# Reshaping a nanobody against a Bacteroidota thioredoxin

The target is thioredoxin from Bacteroidota: MYKALFFIAVMTLYSNIHAQQNQVVFDTIAKKDILIGECNREGLMLPVFAEFYSLEYGSYNPDPETLPLLAAFGNDYRIVIVMASWCGDSKEQVPRFLKIADSFGFPEADIRIFSVDKNKTASGFEDELVLYNVSLVPTFIFYRGDEEFGRIVETPVESLEKDWLKILVK

The starting nanobody, numbered sequentially along its chain, is: QVQLVETGGGLVQAGGSLRLSCATSGFTSDIKYSGWYRQAPGKERELVASINNRGRLNYADSVKGRFTISRDNAKNTISLEMNSLKPDDTAVYYCNIFRVGDGLVLNWGQGTQVTVSS

Co-folded model of the target and the binder:
Amino acid sequence: MYKALFFIAVMTLYSNIHAQQNQVVFDTIAKKDILIGECNREGLMLPVFAEFYSLEYGSYNPDPETLPLLAAFGNDYRIVIVMASWCGDSKEQVPRFLKIADSFGFPEADIRIFSVDKNKTASGFEDELVLYNVSLVPTFIFYRGDEEFGRIVETPVESLEKDWLKILVK
Amino acid sequence: QVQLVETGGGLVQAGGSLRLSCATSGFTSDIKYSGWYRQAPGKERELVASINNRGRLNYADSVKGRFTISRDNAKNTISLEMNSLKPDDTAVYYCNIFRVGDGLVLNWGQGTQVTVSS
């Protein structure tokens, strides 16, 4: 009895820790289901976001002259995306950004994605999200190790791929 | 006016070698990237080799170990040494440069024909 209850509690804790990805919750401020916390491509294909992911990823054609230039500066950096599934700009720009990354072979493993609520936070990730200092979504943040060397905020100035390249050549 | 002029193309037998050269002029901004591309009939233009301003090299898998890109800043030239040529290397070869002037600027040469006969 005691060992079985302890085992159940440990399994519940363990499952909760490993199940932080791709969470969908009802948001009382937005009055709808939202994607919250860290997510991956499977999370962006959940019903709450799949329509937008499929549309924008499928229809966006990154500039073919820019893609080889992006590849020429390597992939020795990582990217953090802070987005919101309820945000129009996130619905448009995040799938396009991922299409660009795939189109020149940027590793999926080097992209972390966080989806936030109206307060720009997510349960379980509050401390990490504060460090990213994000006030507008989506935001794409470029790191070498722990050092940020650029970001794209909300929408691009020229295009996502050209703004990306501008960050790399600084 | 910005000019990129490719030279060194021509007809060569399979297994042979060619050296392409791209002379650049007409600008003052630093070159961030130099590349050689090729386009065969009925195919899309593809990257062959590139070198950036930090010395990072990239090669297409199909040319790796056979082709070498280099840049001579003193002569303002970009070279492509092509060894062990194959009929599949037959294409028009273009050089390009990427620089930051008044904005992001990509300039292309007019191209030079390389034909590799079996």

Every structure and binding outcome here is computed rather than measured.

## CDR2 and CDR3

The first candidate pairs the nanobody swaps R56→G in CDR2 and F98→Y in CDR3, and predicted binding worsens. One removes a charged side chain and the other adds a hydroxyl to a ring. Neither this candidate nor the starting design can be placed reliably on the target, so contacts offer no explanation.

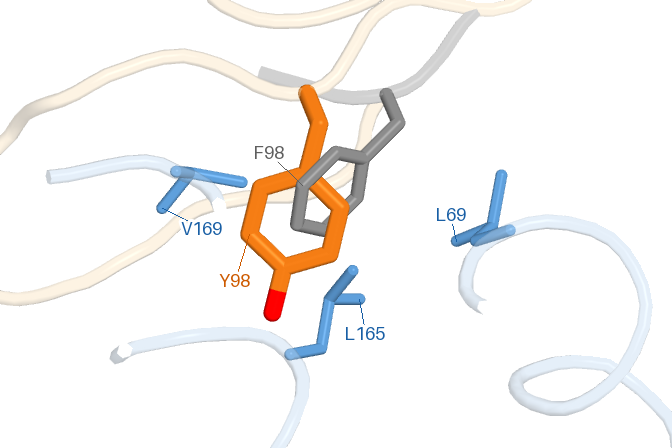
F98→Y is shown with target L69, L165 and V169, with the old side chain gray, the new one orange and target residues blue. Dashes in these pictures mark polar contacts in a single prediction; the discussion ignores those that don't recur across predictions.

Predicted affinity for the CDR2 variant R54→Y stays about the same. The binding geometry is still uncertain, so this says little about what the position prefers. The starting design remains the parent sequence.

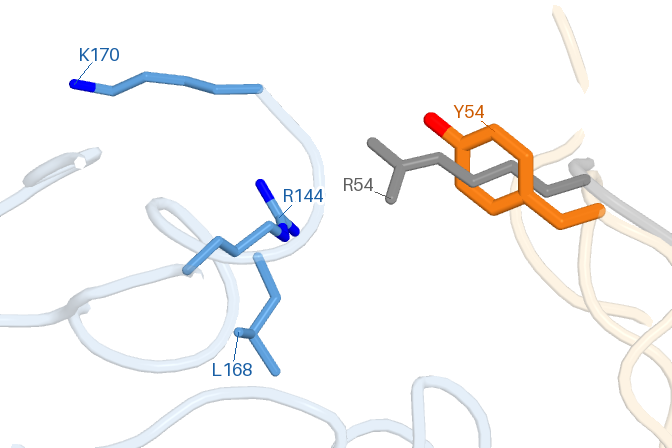
R54→Y is shown with target R144, L168 and K170.

The model says N52→T, also in CDR2, greatly strengthens the interface. The nanobody now has a well-defined placement, with T52 against target A72 and F73. Threonine's methyl group plausibly suits this nonpolar patch of helix better than asparagine's polar amide. This candidate becomes the parent sequence.

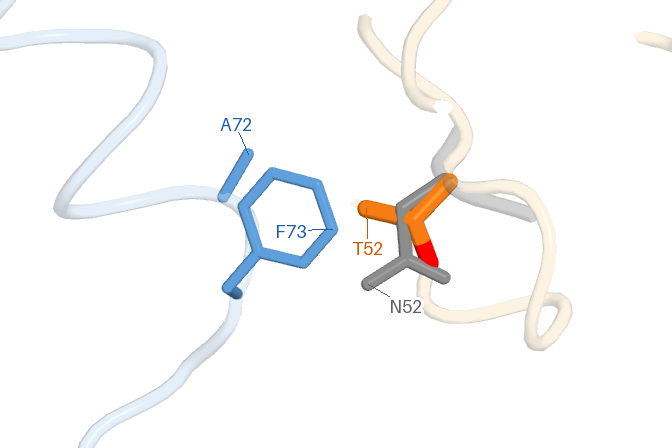
N52→T is shown with target A72 and F73.

In the modelled complex, S50→A in CDR2 with L106→F in CDR3 binds far less favorably than the parent sequence. Beforehand, S50 only grazes target A72, while L106 rests against target E65 and L69. Afterward, no reliable arrangement emerges. The larger ring may fit poorly, but either swap could be responsible, and neither is kept.

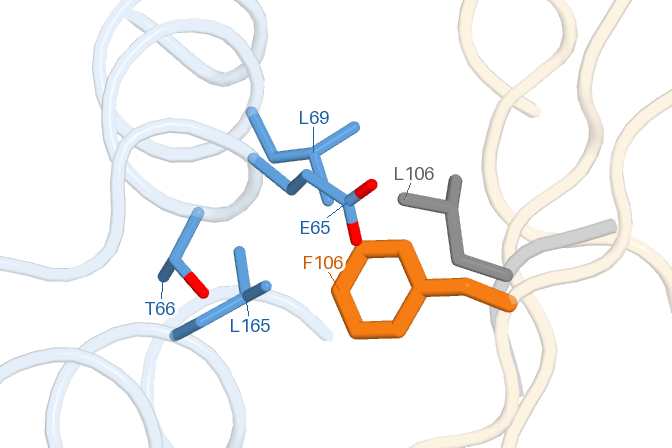
L106→F is shown with target E65, T66, L69 and L165.

The R54→Y, L106→Y candidate is expected to bind far less tightly than the parent sequence. Y54 reaches target F73, where arginine had no steady partner. Y106 keeps target L69 and hydrogen-bonds to T66 but gives up E65, and nanobody framework residue Y37 loses target P68. The new contacts may come at the cost of how the nanobody sits, and both swaps are dropped.

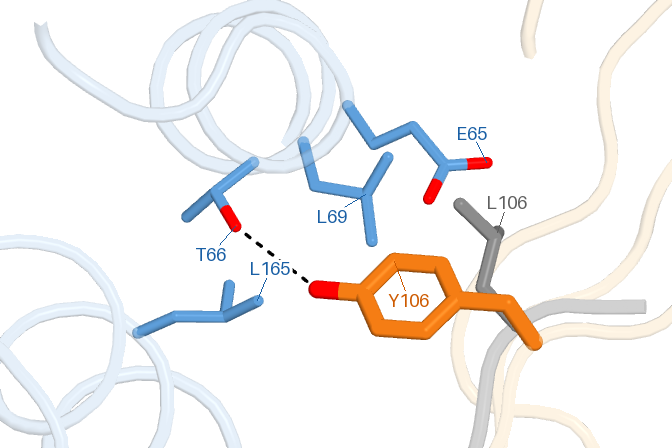
L106→Y is shown with target E65, T66, L69 and L165.

## CDR1 and its neighboring loops

For Y33→W in CDR1 with L104→Y in CDR3, the predicted consequence is weaker binding. Y33 covers target L69, A72 and F73, whereas tryptophan misses A72. Position 104 keeps target K162, trades K166 for L165, and adds hydrogen bonds to T66 and the E158 backbone. Meanwhile, nanobody Y37 loses target P68, and nanobody W108 loses its hydrogen bond to target E65. The added bulk may displace the framework, and the parent sequence stands.

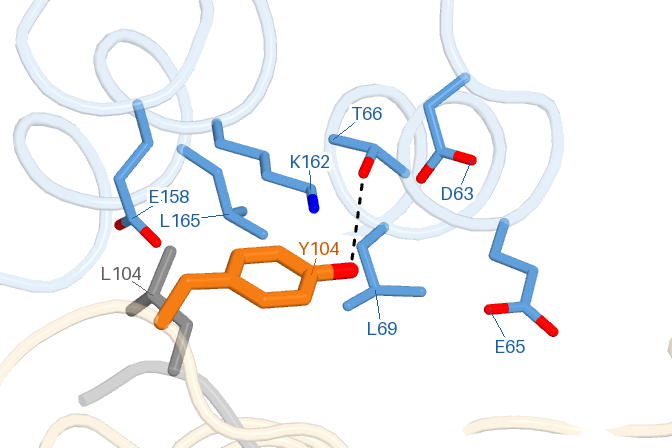
L104→Y is shown with target residues including T66, E158, K162 and L165.

Predicted affinity for K32→V in CDR1 falls sharply. Lysine only brushes target F73 and V169, while valine settles against V169 and nanobody N53 gains a hydrogen bond to that residue's backbone. However, nanobody Y33 and Y37 lose target F73 and P68 respectively, and nanobody R56 loses its hydrogen bond to the target A72 backbone. Those losses appear to outweigh the local gain, and K32 stays.

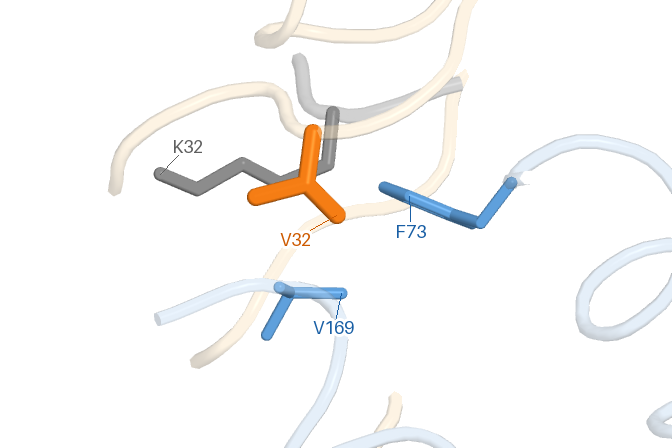
K32→V is shown with target F73 and V169.

According to the model, T52→S with F98→W greatly weakens the interface. In the parent sequence, T52 meets target A72 and F73, and F98 lies against target L69, L165 and V169. The candidate has no dependable placement and is discarded. The missing methyl group, the larger ring or both could be the cause.

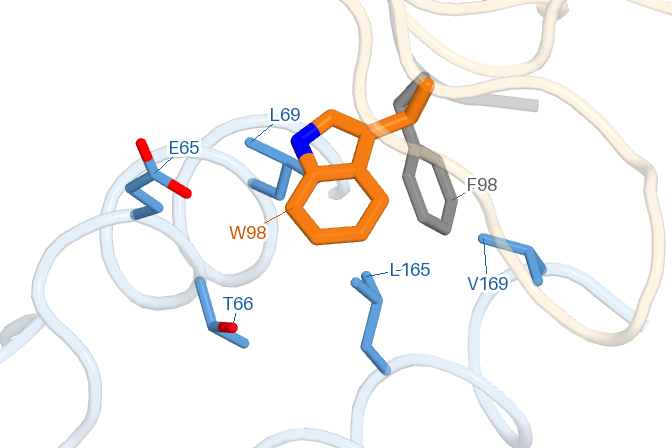
F98→W is laid onto the parent sequence's pose, with target E65, T66, L69, L165 and V169.

In the computed complex, Y33→R with R56→Y binds far less favorably than the parent sequence, which is retained. The swaps put a charge where Y33 covers nonpolar target L69, A72 and F73. They also remove an arginine that hydrogen-bonds to the target A72 backbone and lies along F73 and G74. Either could hurt, but the new geometry is too uncertain to tell.

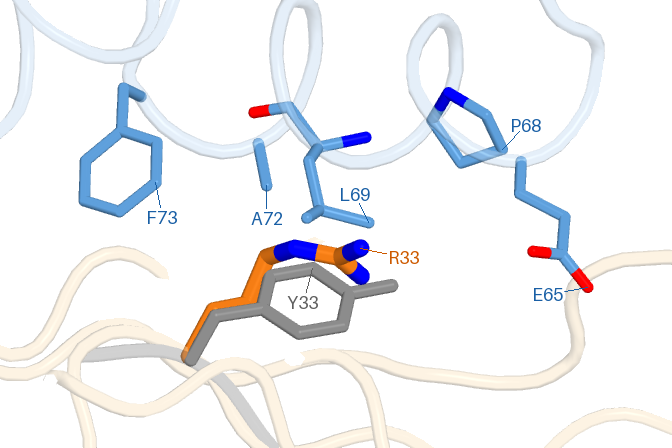
Y33→R is laid onto the parent sequence's pose, with target E65, P68, L69, A72 and F73.

## Around the target's F73 and C-terminal helix

The CDR2 candidate N53→F, N58→T is predicted to bind more tightly than the parent sequence. N53 hardly reaches target F73, but phenylalanine spans both F73 and V169. Position 58 goes from no steady contact to a glancing one with target A72. Nanobody R54 also gains hydrogen bonds to the backbones of target L168 and K170. A ring bridging hydrophobic side chains is a plausible explanation, though neither swap is tested alone. Both are carried forward.

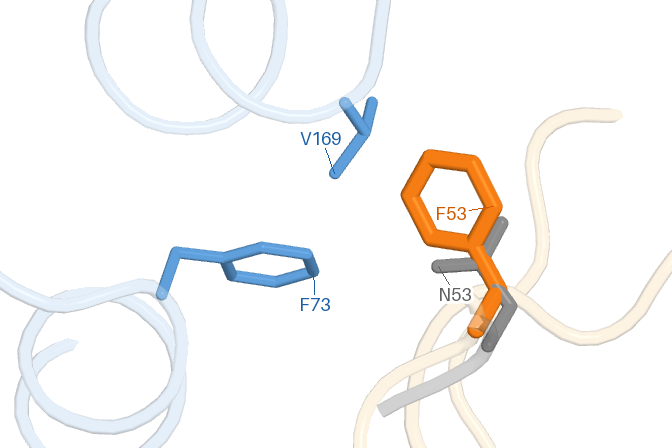
N53→F is shown with target F73 and V169.

With T28→I in CDR1 and F98→L in CDR3, the computed result is better binding. Position 28 has no steady target contact before or after. L98 keeps target L69 and L165 but releases V169, while nanobody L104 leaves target K162 and picks up L165 and V169. The smaller side chain may let CDR3 settle more snugly, although an indirect effect of I28 is possible. Both swaps join the parent sequence.

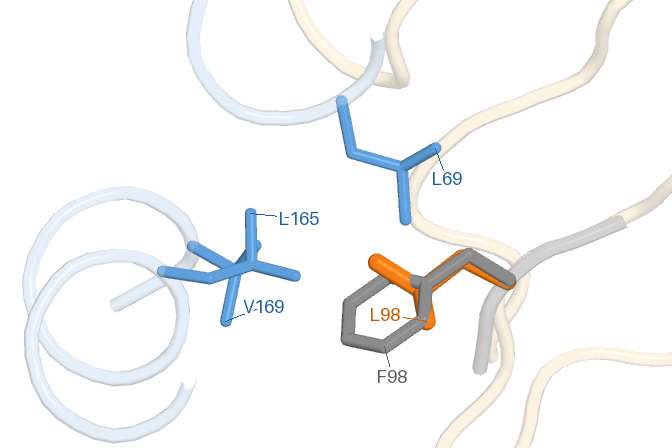
F98→L is shown with target L69, L165 and V169.

Predicted affinity for Y33→W with L98→W drops steeply, and neither is adopted. Y33 and L98 share target L69, with the first also covering A72 and F73 and the second L165. With tryptophans, the complex is no longer well defined. Crowding would fit the earlier candidates with tryptophan at either position, though those also carry other swaps.

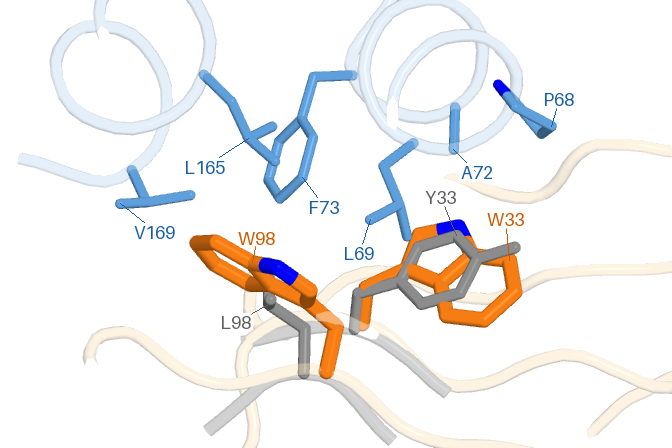
Y33→W and L98→W are shown with target P68, L69, A72, F73, L165 and V169.

## The target's C-terminal end and the patch around L69

The model finds that Y33→M with R54→H severely weakens the interface. Methionine keeps tyrosine's target partners, L69, A72 and F73. Histidine loses arginine's hydrogen bonds to the target L168 and K170 backbones and finds no steady replacement. Nanobody T52 and R56 also stop packing against target A72, and R56 loses a hydrogen bond to the target A71 backbone. Arginine's reach may be worth its closeness to the like charge of target R144. The parent sequence is unchanged.

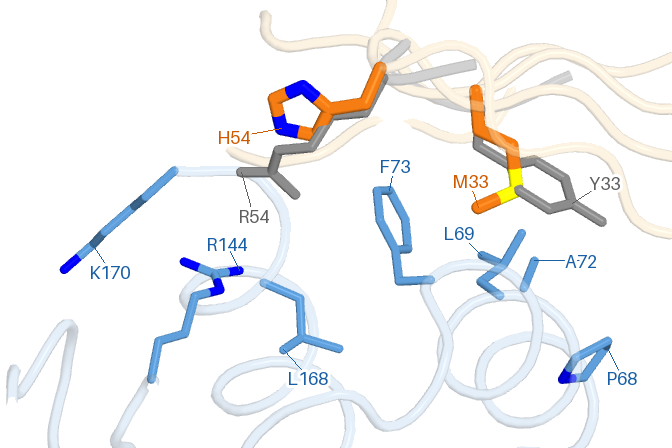
Y33→M and R54→H are shown with target residues including L69, A72, F73, R144, L168 and K170.

When modelled with the target, R54→K with L106→G binds far less favorably than the parent sequence. Lysine stays near target R144 without making arginine's backbone hydrogen bonds, suggesting that positive charge alone is not enough. Glycine loses leucine's contact with target E65. Nanobody Y37 and R56 lose their packing against target P68 and A72 respectively, and nanobody W108 loses its hydrogen bond to E65. The two swaps' effects cannot be separated, and both are dropped.

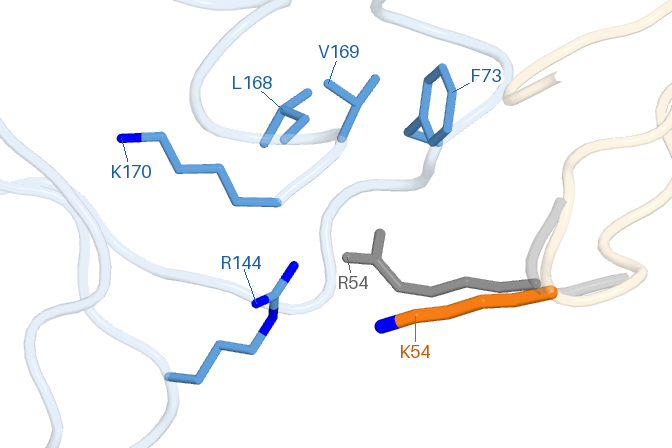
R54→K is shown with target F73, R144, L168, V169 and K170.

## Side chains facing target V169

K32→V, tried on the current parent sequence, is expected to bind about as well as that sequence. Lysine now rests against target V169, and valine keeps that contact and adds F73. The swap is not kept, but its earlier large penalty is gone, perhaps because the intervening swaps steady the interface.

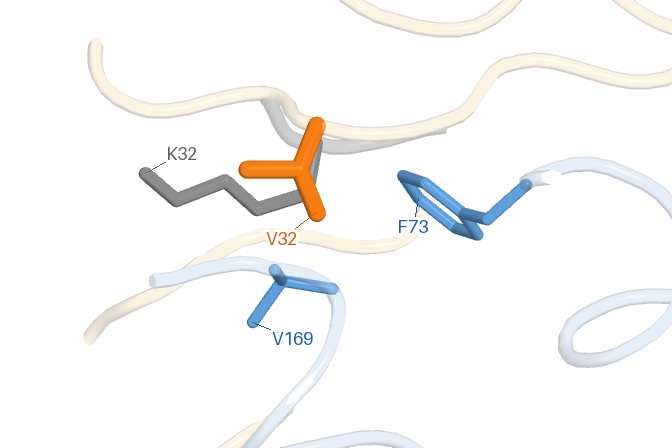
K32→V is shown with target F73 and V169.

For L98→Y with L104→Y, predicted binding holds. Y98 keeps target L69 and L165 and adds V169, while Y104 keeps target K166 and V169 but loses L165. The rings seem to redistribute contact over the same patch without a net gain, and both leucines stay.

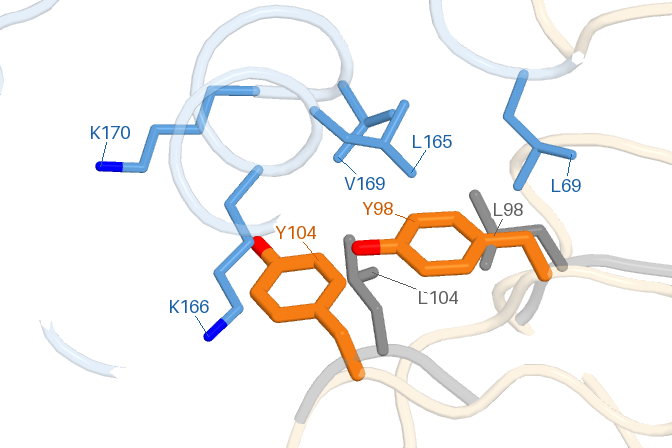
L98→Y and L104→Y are shown with target L69, L165, K166, V169 and K170.

## The whole interface

The best design carries T28→I, N52→T, N53→F, N58→T and F98→L. It has a confidently modelled interface and is predicted to bind far better than the start.

Its sequence is: QVQLVETGGGLVQAGGSLRLSCATSGFISDIKYSGWYRQAPGKERELVASITFRGRLTYADSVKGRFTISRDNAKNTISLEMNSLKPDDTAVYYCNILRVGDGLVLNWGQGTQVTVSS

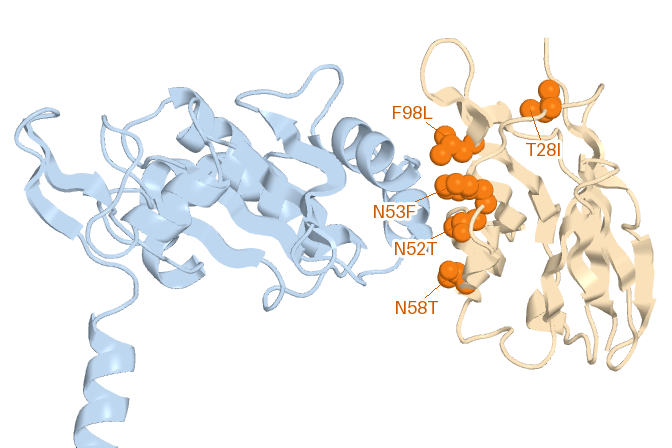
The final complex is shown with the target pale blue, the nanobody pale orange and side chains that differ from the start as orange spheres.

The predictions favor a binder that covers the target's nonpolar helical surface at L69, A72, F73, L165 and V169. On the nanobody, that means a small, branched threonine at 52, the only gain traced to a single swap, along with aromatic Y33 and F53. Leucines suit 98 and 104, though a pair of tyrosines does about as well.

Around that patch, the favored design uses long arginines at 54 and 56 to hydrogen-bond to the target backbone. Nanobody Y37 covers target P68, while target E65 receives a salt bridge from nanobody R45, a hydrogen bond from W108 and packing from L106.

The predictions argue against tryptophan at 33 or 98, and against replacing Y33, T52, R54, R56 or L106 in this interface, although that evidence comes from paired swaps. They also warn against gaining a local contact at the expense of established ones: every candidate seen to lose the contact between nanobody Y37 and target P68 is predicted to bind more weakly.